The target was the serine/threonine-protein kinase Pkn1 from the Terrabacteria group, possibly a single domain of it: MQTIEFESPTINEKGEIVSQTRYKAEQLTEDLGNGVHLDMIVIPSGIFQMGSLPHHGSQEEHPRHLVAVKSFMLGRSPVTQEQWKAIVGKLPPCRFKGDRLPIERVSWEQASRFCQQLAKKSGRNYRLPSESEWEYACRAASQMPFSFGPTLTTEVANYVGEHRYREESRGVYSHTTNESGKFPPNAFGLYDMHGNLWEWCADTWLDDYSSAPRDGSAYVGRKVPYHVARGGSWHEPPQNCRSATRLRVLGSDAEEFIGFRVSCDVIVS

The starting binder was a nanobody: QVQLQESGGGLVQPGGSLRLSCAASGSISGIFRTGWYRQPPGKQREWVATIFRLGTTLYADSVKGRFAISRDNAKNTVYLQMNDLKPEDTAVYYCNALGPGFLSWGQGTQVTVSS

Co-folded model of the target and the binder:
């Protein structure tokens, strides 16, 4: 564990950066071998409002509800192609090639197997995050549509910037994923929680939150082939990159706009 | 969630035209994006065109100027007009739709461009 320091911006409704705030987090660096590392951020315990209020967001984001999340660790960034290679040995047929680019075109099953292999290698209980863990970490205590504020810009995230969420200026559309560090982290020190890639969560799909767990655990239904993806992607308008946005995806799908990040439990309960 | 069905594929000579249709089982006016993709023989599926909810269209460089994506919300249908077809346009063409909480794909329609 080491303490890291970083800055996270706050933006206004016009997409202007109005402040930069310094934060601290505890980081664990996992050695994957051959000079490849994976950085994990300790996420503090807390209670947060998950989902969207009535008349906001889509029906699958309702009802808004309180979730108590225990402290855990979440990947600082989406899993990269070199990290995947270090654990699994062979890349899937990624659309965007580069060692430091995020892995994509991986199914939920392949992402889960990566976590199992990483857990065996490291001796830590690596897993996909639950949907509530993901949203809690993404929000980083914000109740705004985005962790950075009421809107999103292509100064802070990778998405189809030719579309606006509110009053911000239109930005760029890169047509590709990005390496970690191109955009600023949120207040918990997590990168690319908005845009870049949809990220697999452990949960099987629930059509709404009426039966959702409230203890930070993943919902696991039997014989349900659909899983949750979160965060939007490089090929989404900003409306799809909100903290509360959910995507139902067949667990066997392997798309160029879906990847994942890992989570694990802290060693002391 | 909507279900999607492609139609309009077939055999065409080089330089010819085809219009593909992607019929949705429900309203598409609220869908964030609808796209066309194709899978050439023995290759990975590749992006062709996208139309966003607000009407903006985007095209892959290989089809720009020859293909046009459009939408008819009253008919819940997205179209791909393909002009000046070339042998390299031979593929199975798929549509998809990404909306609130869902990603749906159609089953595909074959386009073959040969003399």
């Amino acid at each position: 564990m080491q303490t890291i320091e970083f800055e996270s911006p706050t933006i206004n409704e016009k997409g202007e950066i109005v402040s930069q705030t310094r934060y601290k987090a505890e980081q664990l660096t996992e050695d994957l071998g051959n000079g490849v590392h994976l950085d994990m951020i300790v996420i503090p315990s807390g209670i947060f409002q998950m989902g969207s209020l009535p008349h906001h967001g889509s029906q699958e984001e309702h009802p808004r509800h309180l979730v108590a999340v225990k402290s855990f660790m979440l990947g600082r960034s989406p899993v990269t192609q070199e990290q995947w290679k270090a654990i699994v040995g062979k890349l899937p047929p990624c659309r965007f090639k580069g060692d430091r680019l995020p892995i994509e075109r991986v199914s939920w099953e392949q992402a889960s197997r990566f976590c199992q292999q990483l857990a065996k290698k490291s001796g830590r209980n690596y897993r996909l995050p639950s949907e509530s863990e993901w949203e809690y970490a993404c929000r980083a205590a914000s109740q705004m549509p985005f962790s950075f504020g009421p809107t999103l810009t292509t100064e802070v995230a990778n998405y189809v910037g030719e579309h606006r969420y509110r009053e911000e200026s239109r930005g760029v559309y890169s047509h590709t994923t990005n390496e970690s560090g191109k955009f600023p982290p949120n207040a918990f020190g997590l990168y690319d929680m908005h845009g870049n890639l949809w990220e697999w969560c452990a949960d099987t799909w629930l059509d709404d939150y009426s039966s959702a767990p409230r203890d930070g655990s993943a919902y696991v239904g039997r014989k349900v082939p659909y899983h949750v993806a979160r965060g939007g992607s490089w090929h989404e308008p900003p409306q799809n990159c909100r903290s509360a946005t959910r995507l139902r995806v067949l667990g066997s799908d392997a798309e160029e706009f879906i990847g994942f990040r890992v989570s694990c439990d802290v060693i002391v309960s | 969630q909507v279900q999607l069905q492609e139609s309009g594929g077939g055999l065409v000579q080089p330089g010819g035209s085809l219009r593909l249709s992607c019929a949705a089982s429900g309203s598409i006016s609220g869908i964030f994006r609808t796209g066309w993709y194709r899978q050439p023989p023995g290759k990975q599926r590749e992006w062709v065109a996208t139309i966003f909810r607000l009407g903006t269209t985007l095209y892959a460089d290989s089809v720009k100027g020859r293909f046009a994506i459009s939408r008819d919300n009253a008919k819940n249908t997205v179209y791909l007009q393909m002009n000046d077809l070339k042998p390299e346009d031979t593929a199975v063409y798929y549509c998809n739709a990404l909306g609130p909480g869902f990603l749906s794909w159609g089953q595909g329609t074959q386009v073959t461009v040969s003399s």

The site consisted mostly of target loops, including His235 and Glu236, together with helical Asn240 and the strand bearing Leu247 and Arg248. The nanobody met it with its three complementarity-determining regions (CDRs) and part of its framework. Residues are numbered sequentially, not by an antibody scheme. All structures and binding effects described here were computed, not measured.

## Round 1: L58Y

The binder's Leu58, in CDR2, lay against the target's Tyr173. With L58Y, the nanobody was predicted to bind much more tightly, and this became the parent sequence. Tyrosine kept that contact, reached the target's Val160 and Glu162, and hydrogen-bonded to the latter. Its broad ring probably covered the patch more fully.

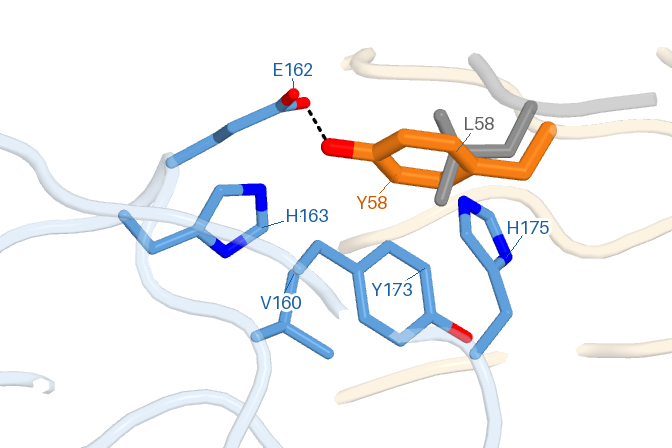
L58Y near the target's Val160, Glu162 and Tyr173, with the old side chain gray, the new one orange and target residues blue. Throughout, dashed lines are the polar contacts of just the one model drawn; the text follows the consensus of the predictions, so the two can differ.

## Round 2: G30S, L98I, F102Y

In CDR1, Gly30 had no lasting contact. In CDR3, Leu98 touched the target's Trp198 and Leu247, while Phe102 grazed its Leu247 and Arg248. Predicted binding tightened, and all three substitutions were kept. Ile98 retained only the target's Leu247, and the other two positions remained peripheral, so the contacts did not explain the gain.

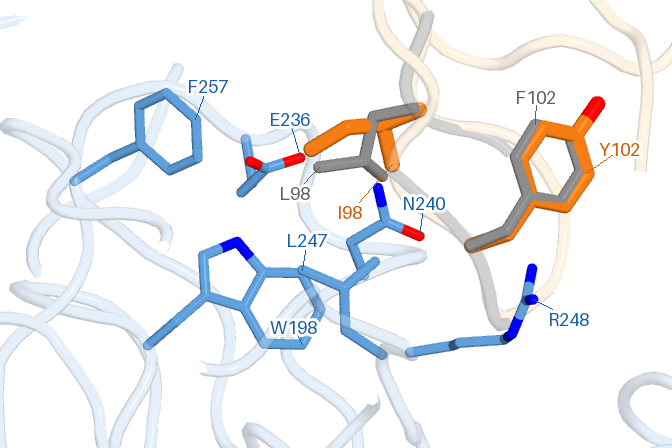
L98I and F102Y beside the target's Trp198, Leu247 and Arg248.

## Round 3: P100S, Y102R, L103S

Pro100 and Tyr102 of CDR3 only brushed the target, whereas Leu103 rested on its Leu247 and Phe257 and shared a backbone hydrogen bond with its Arg248. The variant was predicted to bind much more weakly and could not be placed reliably. Lost hydrophobic packing or a looser loop may have contributed.

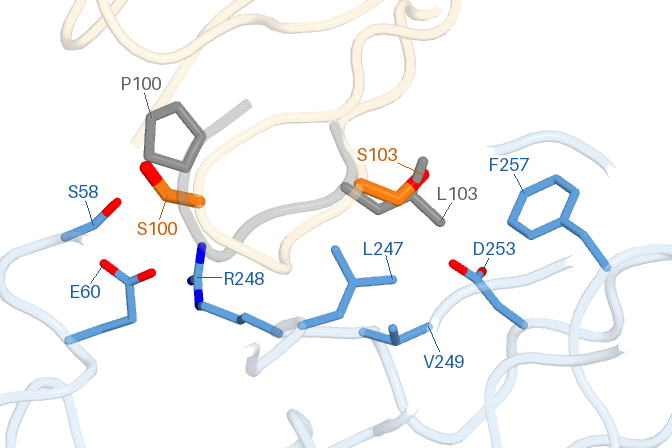
L103S and P100S overlaid on the parent's pose, near the target's Glu60, Leu247 and Phe257.

## Round 4: F32T, R33Y, P100H

In CDR1, Phe32 leaned on the target's Asn240, and Arg33 engaged its His235 and formed a salt bridge with its Glu236. Pro100 skimmed the target's Ser58 and Glu60. Much weaker binding was predicted. Thr32 and Tyr33 met the target's His235, and the His100 backbone bonded to its Glu256, but the salt bridge and some CDR2 contacts vanished, suggesting a shifted fit.

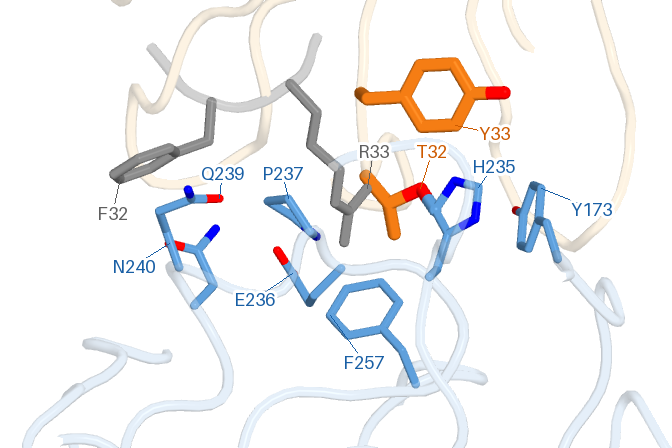
R33Y and F32T with the target's His235, Glu236 and Asn240.

## Round 5: F32E, T56L, G101F

The binder's Phe32 touched the target's Asn240, Thr56 of CDR2 hydrogen-bonded to its His163, and the Gly101 backbone in CDR3 bonded to its Glu60 and Arg248. This combination was predicted to bind far more weakly. Glu32 still met the target's Asn240, Leu56 touched its Glu162 and His163, and Phe101 reached its Trp205. The new packing apparently did not offset the lost hydrogen bonds to the target's His163 and Glu60.

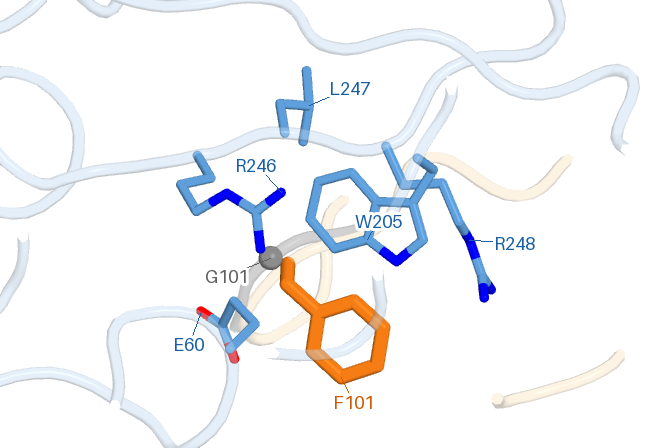
G101F among the target's Glu60, Trp205 and Arg248.

## Round 6: F52R

Phe52 of CDR2 sat against the target's Val160, His163 and Pro237. Arginine here weakened predicted binding greatly and left the pose uncertain. A flexible, charged chain was probably a poor replacement for a ring on this largely nonpolar patch.

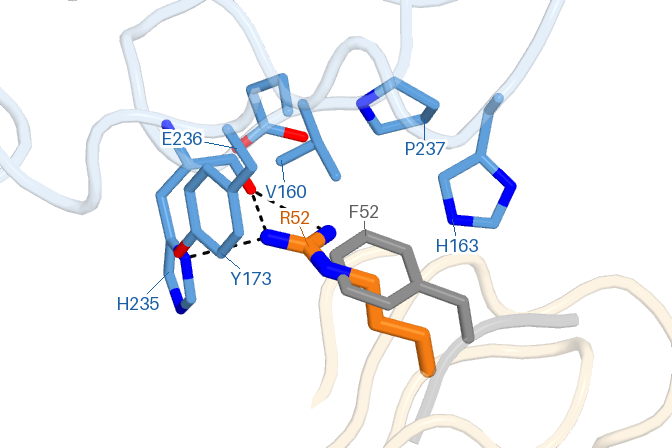
F52R facing the target's Val160, His163 and Pro237.

## Round 7: P100R

The binder's Pro100 made only glancing contact with the target's Ser58 and Glu60. After P100R, the nanobody was predicted to bind much more weakly, with no dependable placement. Since proline restricts the backbone, its role may have been to shape CDR3.

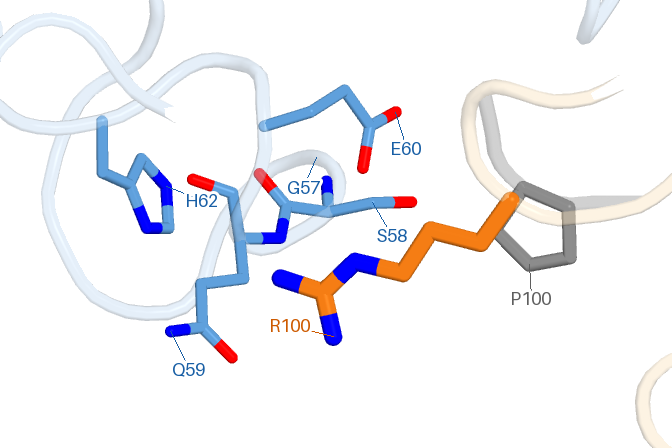
P100R superposed on the parent's pose, beside the target's Ser58 and Glu60.

## Round 8: T50L, P100V, Y102L

Thr50 of CDR2 touched and hydrogen-bonded to the target's His235, while the binder's Pro100 and Tyr102 lay at the margin. Predicted binding fell sharply, and no trustworthy pose emerged. Losing either the threonine hydroxyl or the proline could have been responsible.

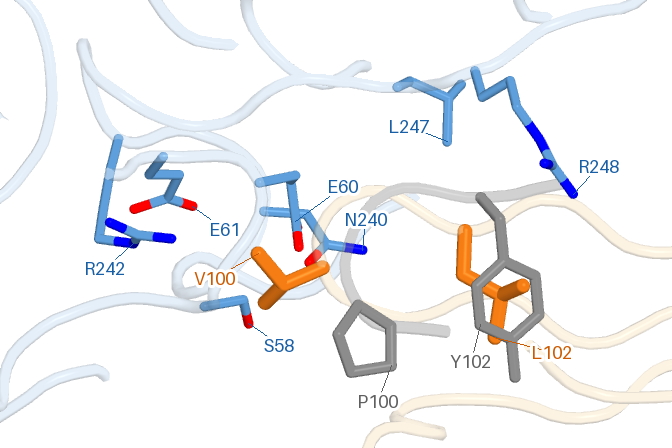
P100V and Y102L near the target's Ser58, Glu60 and Arg248.

## Round 9: F32S

The binder's Phe32 rested its ring on the target's Asn240. The serine variant was predicted to bind more tightly and became the parent sequence. Ser32 hydrogen-bonded to that asparagine, whose polar amide probably suited a small hydroxyl better than a bulky ring.

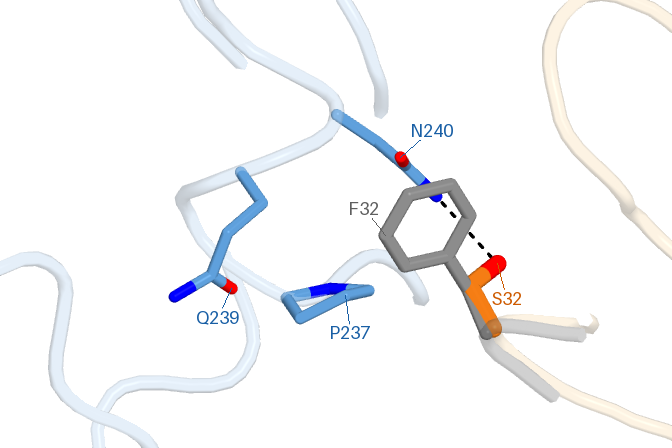
F32S next to the target's Pro237, Gln239 and Asn240.

## Round 10: R33L

The binder's Arg33 lay along the target's His235, bonded to its backbone, and paired with the neighbouring Glu236. With leucine, weaker binding was predicted. Leu33 scarcely reached either residue, and the binder's Phe52 and Ile98 also lost contacts, implying that arginine's length and charge helped seat the loops.

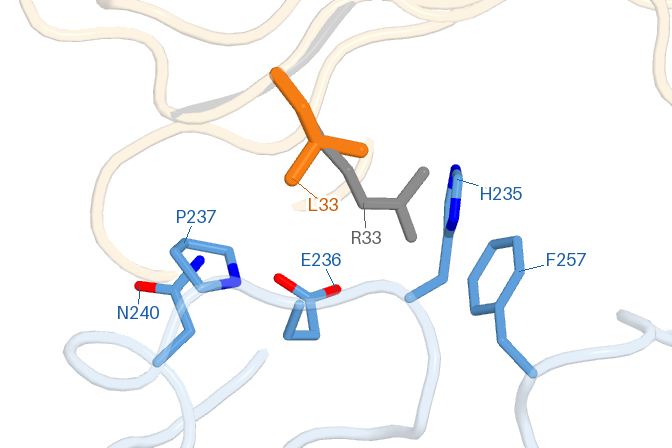
R33L opposite the target's His235 and Glu236.

## Round 11: S32R, N96R, I98V

The binder's Ser32 bonded to the target's Asn240, Asn96 of CDR3 grazed its Phe257, and Ile98 touched its Leu247. The result was predicted to bind far more weakly and had no reliable pose. Two long cations may have crowded the interface, although no substitution was tested alone.

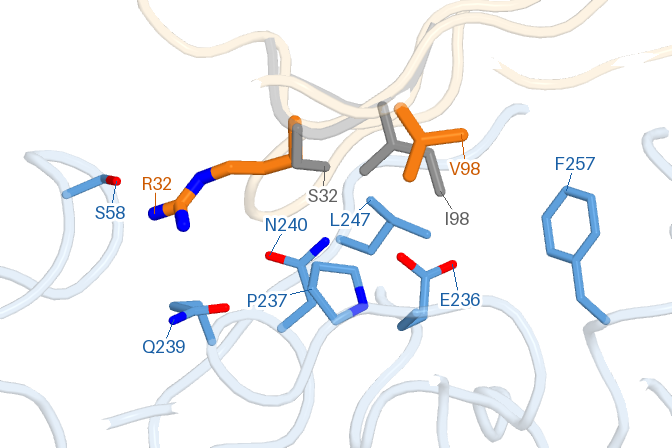
S32R and I98V placed on the parent's pose, near the target's Asn240, Leu247 and Phe257.

## Round 12: I98Y

The binder's Ile98 made hydrophobic contact with the target's Leu247. Tyrosine brought a large drop in predicted binding, and the complex could not be modelled with confidence. The ring was probably too large for a space that had accepted leucine and isoleucine.

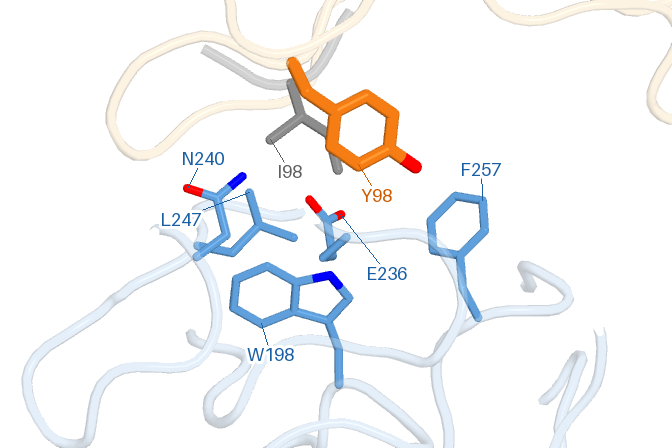
I98Y near the target's Trp198, Leu247 and Phe257.

## Round 13: T50A, P100S, G101M

The binder's Thr50 bonded to the target's His235, Pro100 brushed its Ser58 and Glu60, and the Gly101 backbone held its Glu60 and Arg248. Binding was predicted to be much weaker, with the placement unresolved. Removing a hydroxyl while replacing both proline and glycine could have disturbed CDR2 packing and CDR3 shape together.

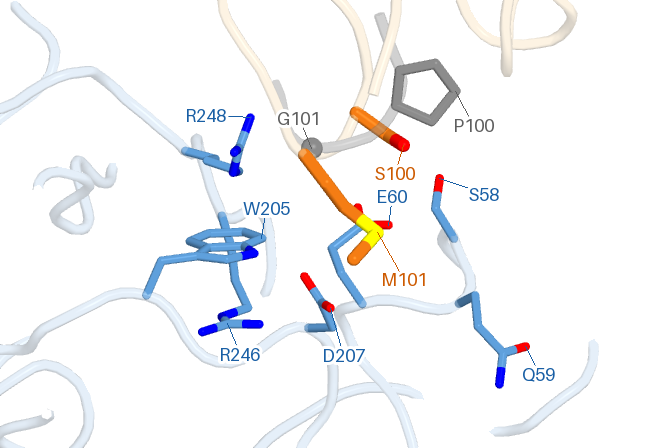
P100S and G101M laid over the parent's pose, by the target's Glu60 and Arg248.

## Round 14: R33K, F52Y, P100L

The binder's Arg33 engaged the target's His235 and Glu236, Phe52 covered its Val160, His163, His235 and Pro237, and Pro100 skimmed its Ser58 and Glu60. This variant was predicted to bind much more weakly. Lys33 kept the salt bridge, Tyr52 added hydrogen bonds to the target's His235, and Leu100 stayed peripheral. The binder's Tyr102 gained contacts while its Trp105 lost a hydrogen bond to the target's Glu255, hinting at a rearranged CDR3, though the cause remained unclear.

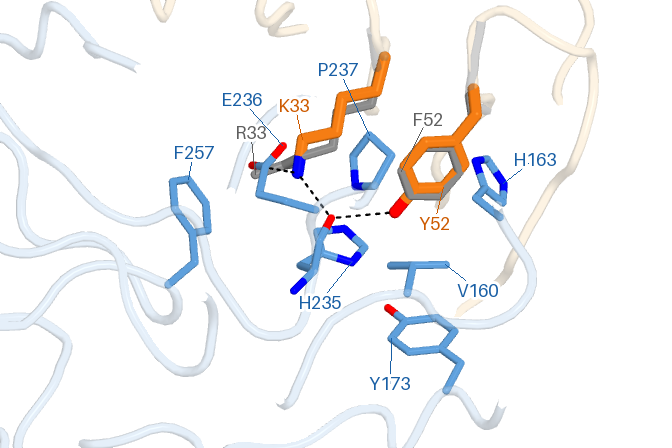
F52Y and R33K around the target's His163, His235 and Glu236.

## Round 15: S32R, G101L, Y102S

The binder's Ser32 bonded to the target's Asn240, Gly101 bonded to its Glu60 and Arg248, and Tyr102 grazed its Leu247 and Arg248. Far weaker binding was predicted. Arg32 still bonded to the target's Asn240 but approached its like-charged Arg242, and Leu101 lost the hydrogen bond to its Glu60. These costs may have outweighed a new bond from Ser102 to the target's Arg248.

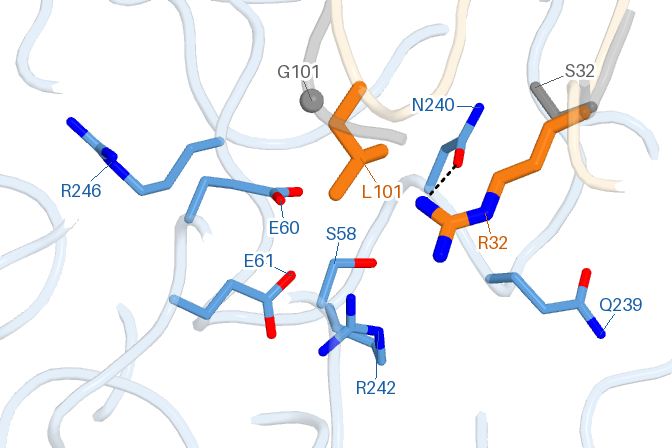
G101L and S32R with the target's Glu60, Asn240 and Arg242.

## Round 16: Y58F

The binder's Tyr58 lay across the target's Val160, Glu162, Tyr173 and His175, hydrogen-bonding to Glu162. Predicted binding was essentially unchanged by Y58F, and tyrosine was retained. Phenylalanine preserved the packing without the hydrogen bond, suggesting that the ring supplied most of the benefit.

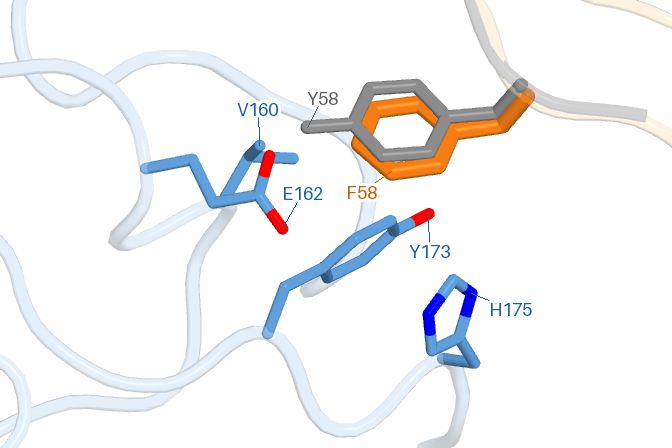
Y58F against the target's Val160, Glu162, Tyr173 and His175.

## The resulting design

The best design came from round 9 and carried G30S, F32S, L58Y, L98I and F102Y. It had a confidently modelled interface and was predicted to bind much more tightly than the starting nanobody.

Its sequence was: QVQLQESGGGLVQPGGSLRLSCAASGSISSISRTGWYRQPPGKQREWVATIFRLGTTYYADSVKGRFAISRDNAKNTVYLQMNDLKPEDTAVYYCNAIGPGYLSWGQGTQVTVSS

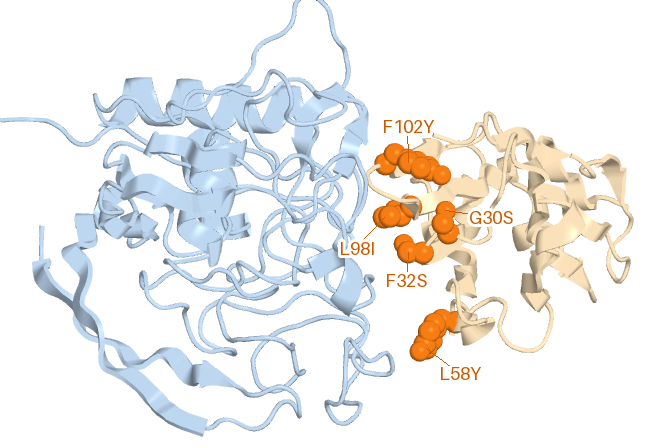
The final complex, with the target pale blue, the binder pale orange and side chains differing from the start as orange spheres.

The predictions favored aromatic rings at binder positions 58 and 52, over the target's Tyr173, Val160 and His163. They also favored serine at 32 facing the target's Asn240, arginine at 33 for its His235 and Glu236, and a medium aliphatic side chain at 98 against its Leu247. Pro100 appeared important despite its slight contact. Thr50, Thr56, Gly101 and Leu103 of the binder also carried the interface, but were changed only in combination, so the case for keeping them was less direct. The framework's Arg45 and Trp105, which held the target's Glu255, were never varied.

The substitutions to avoid were arginine at binder position 52 or 100, leucine at 33 and tyrosine at 98. Arginine at 32 and side chains at 101 were also suspect, although neither was tested alone.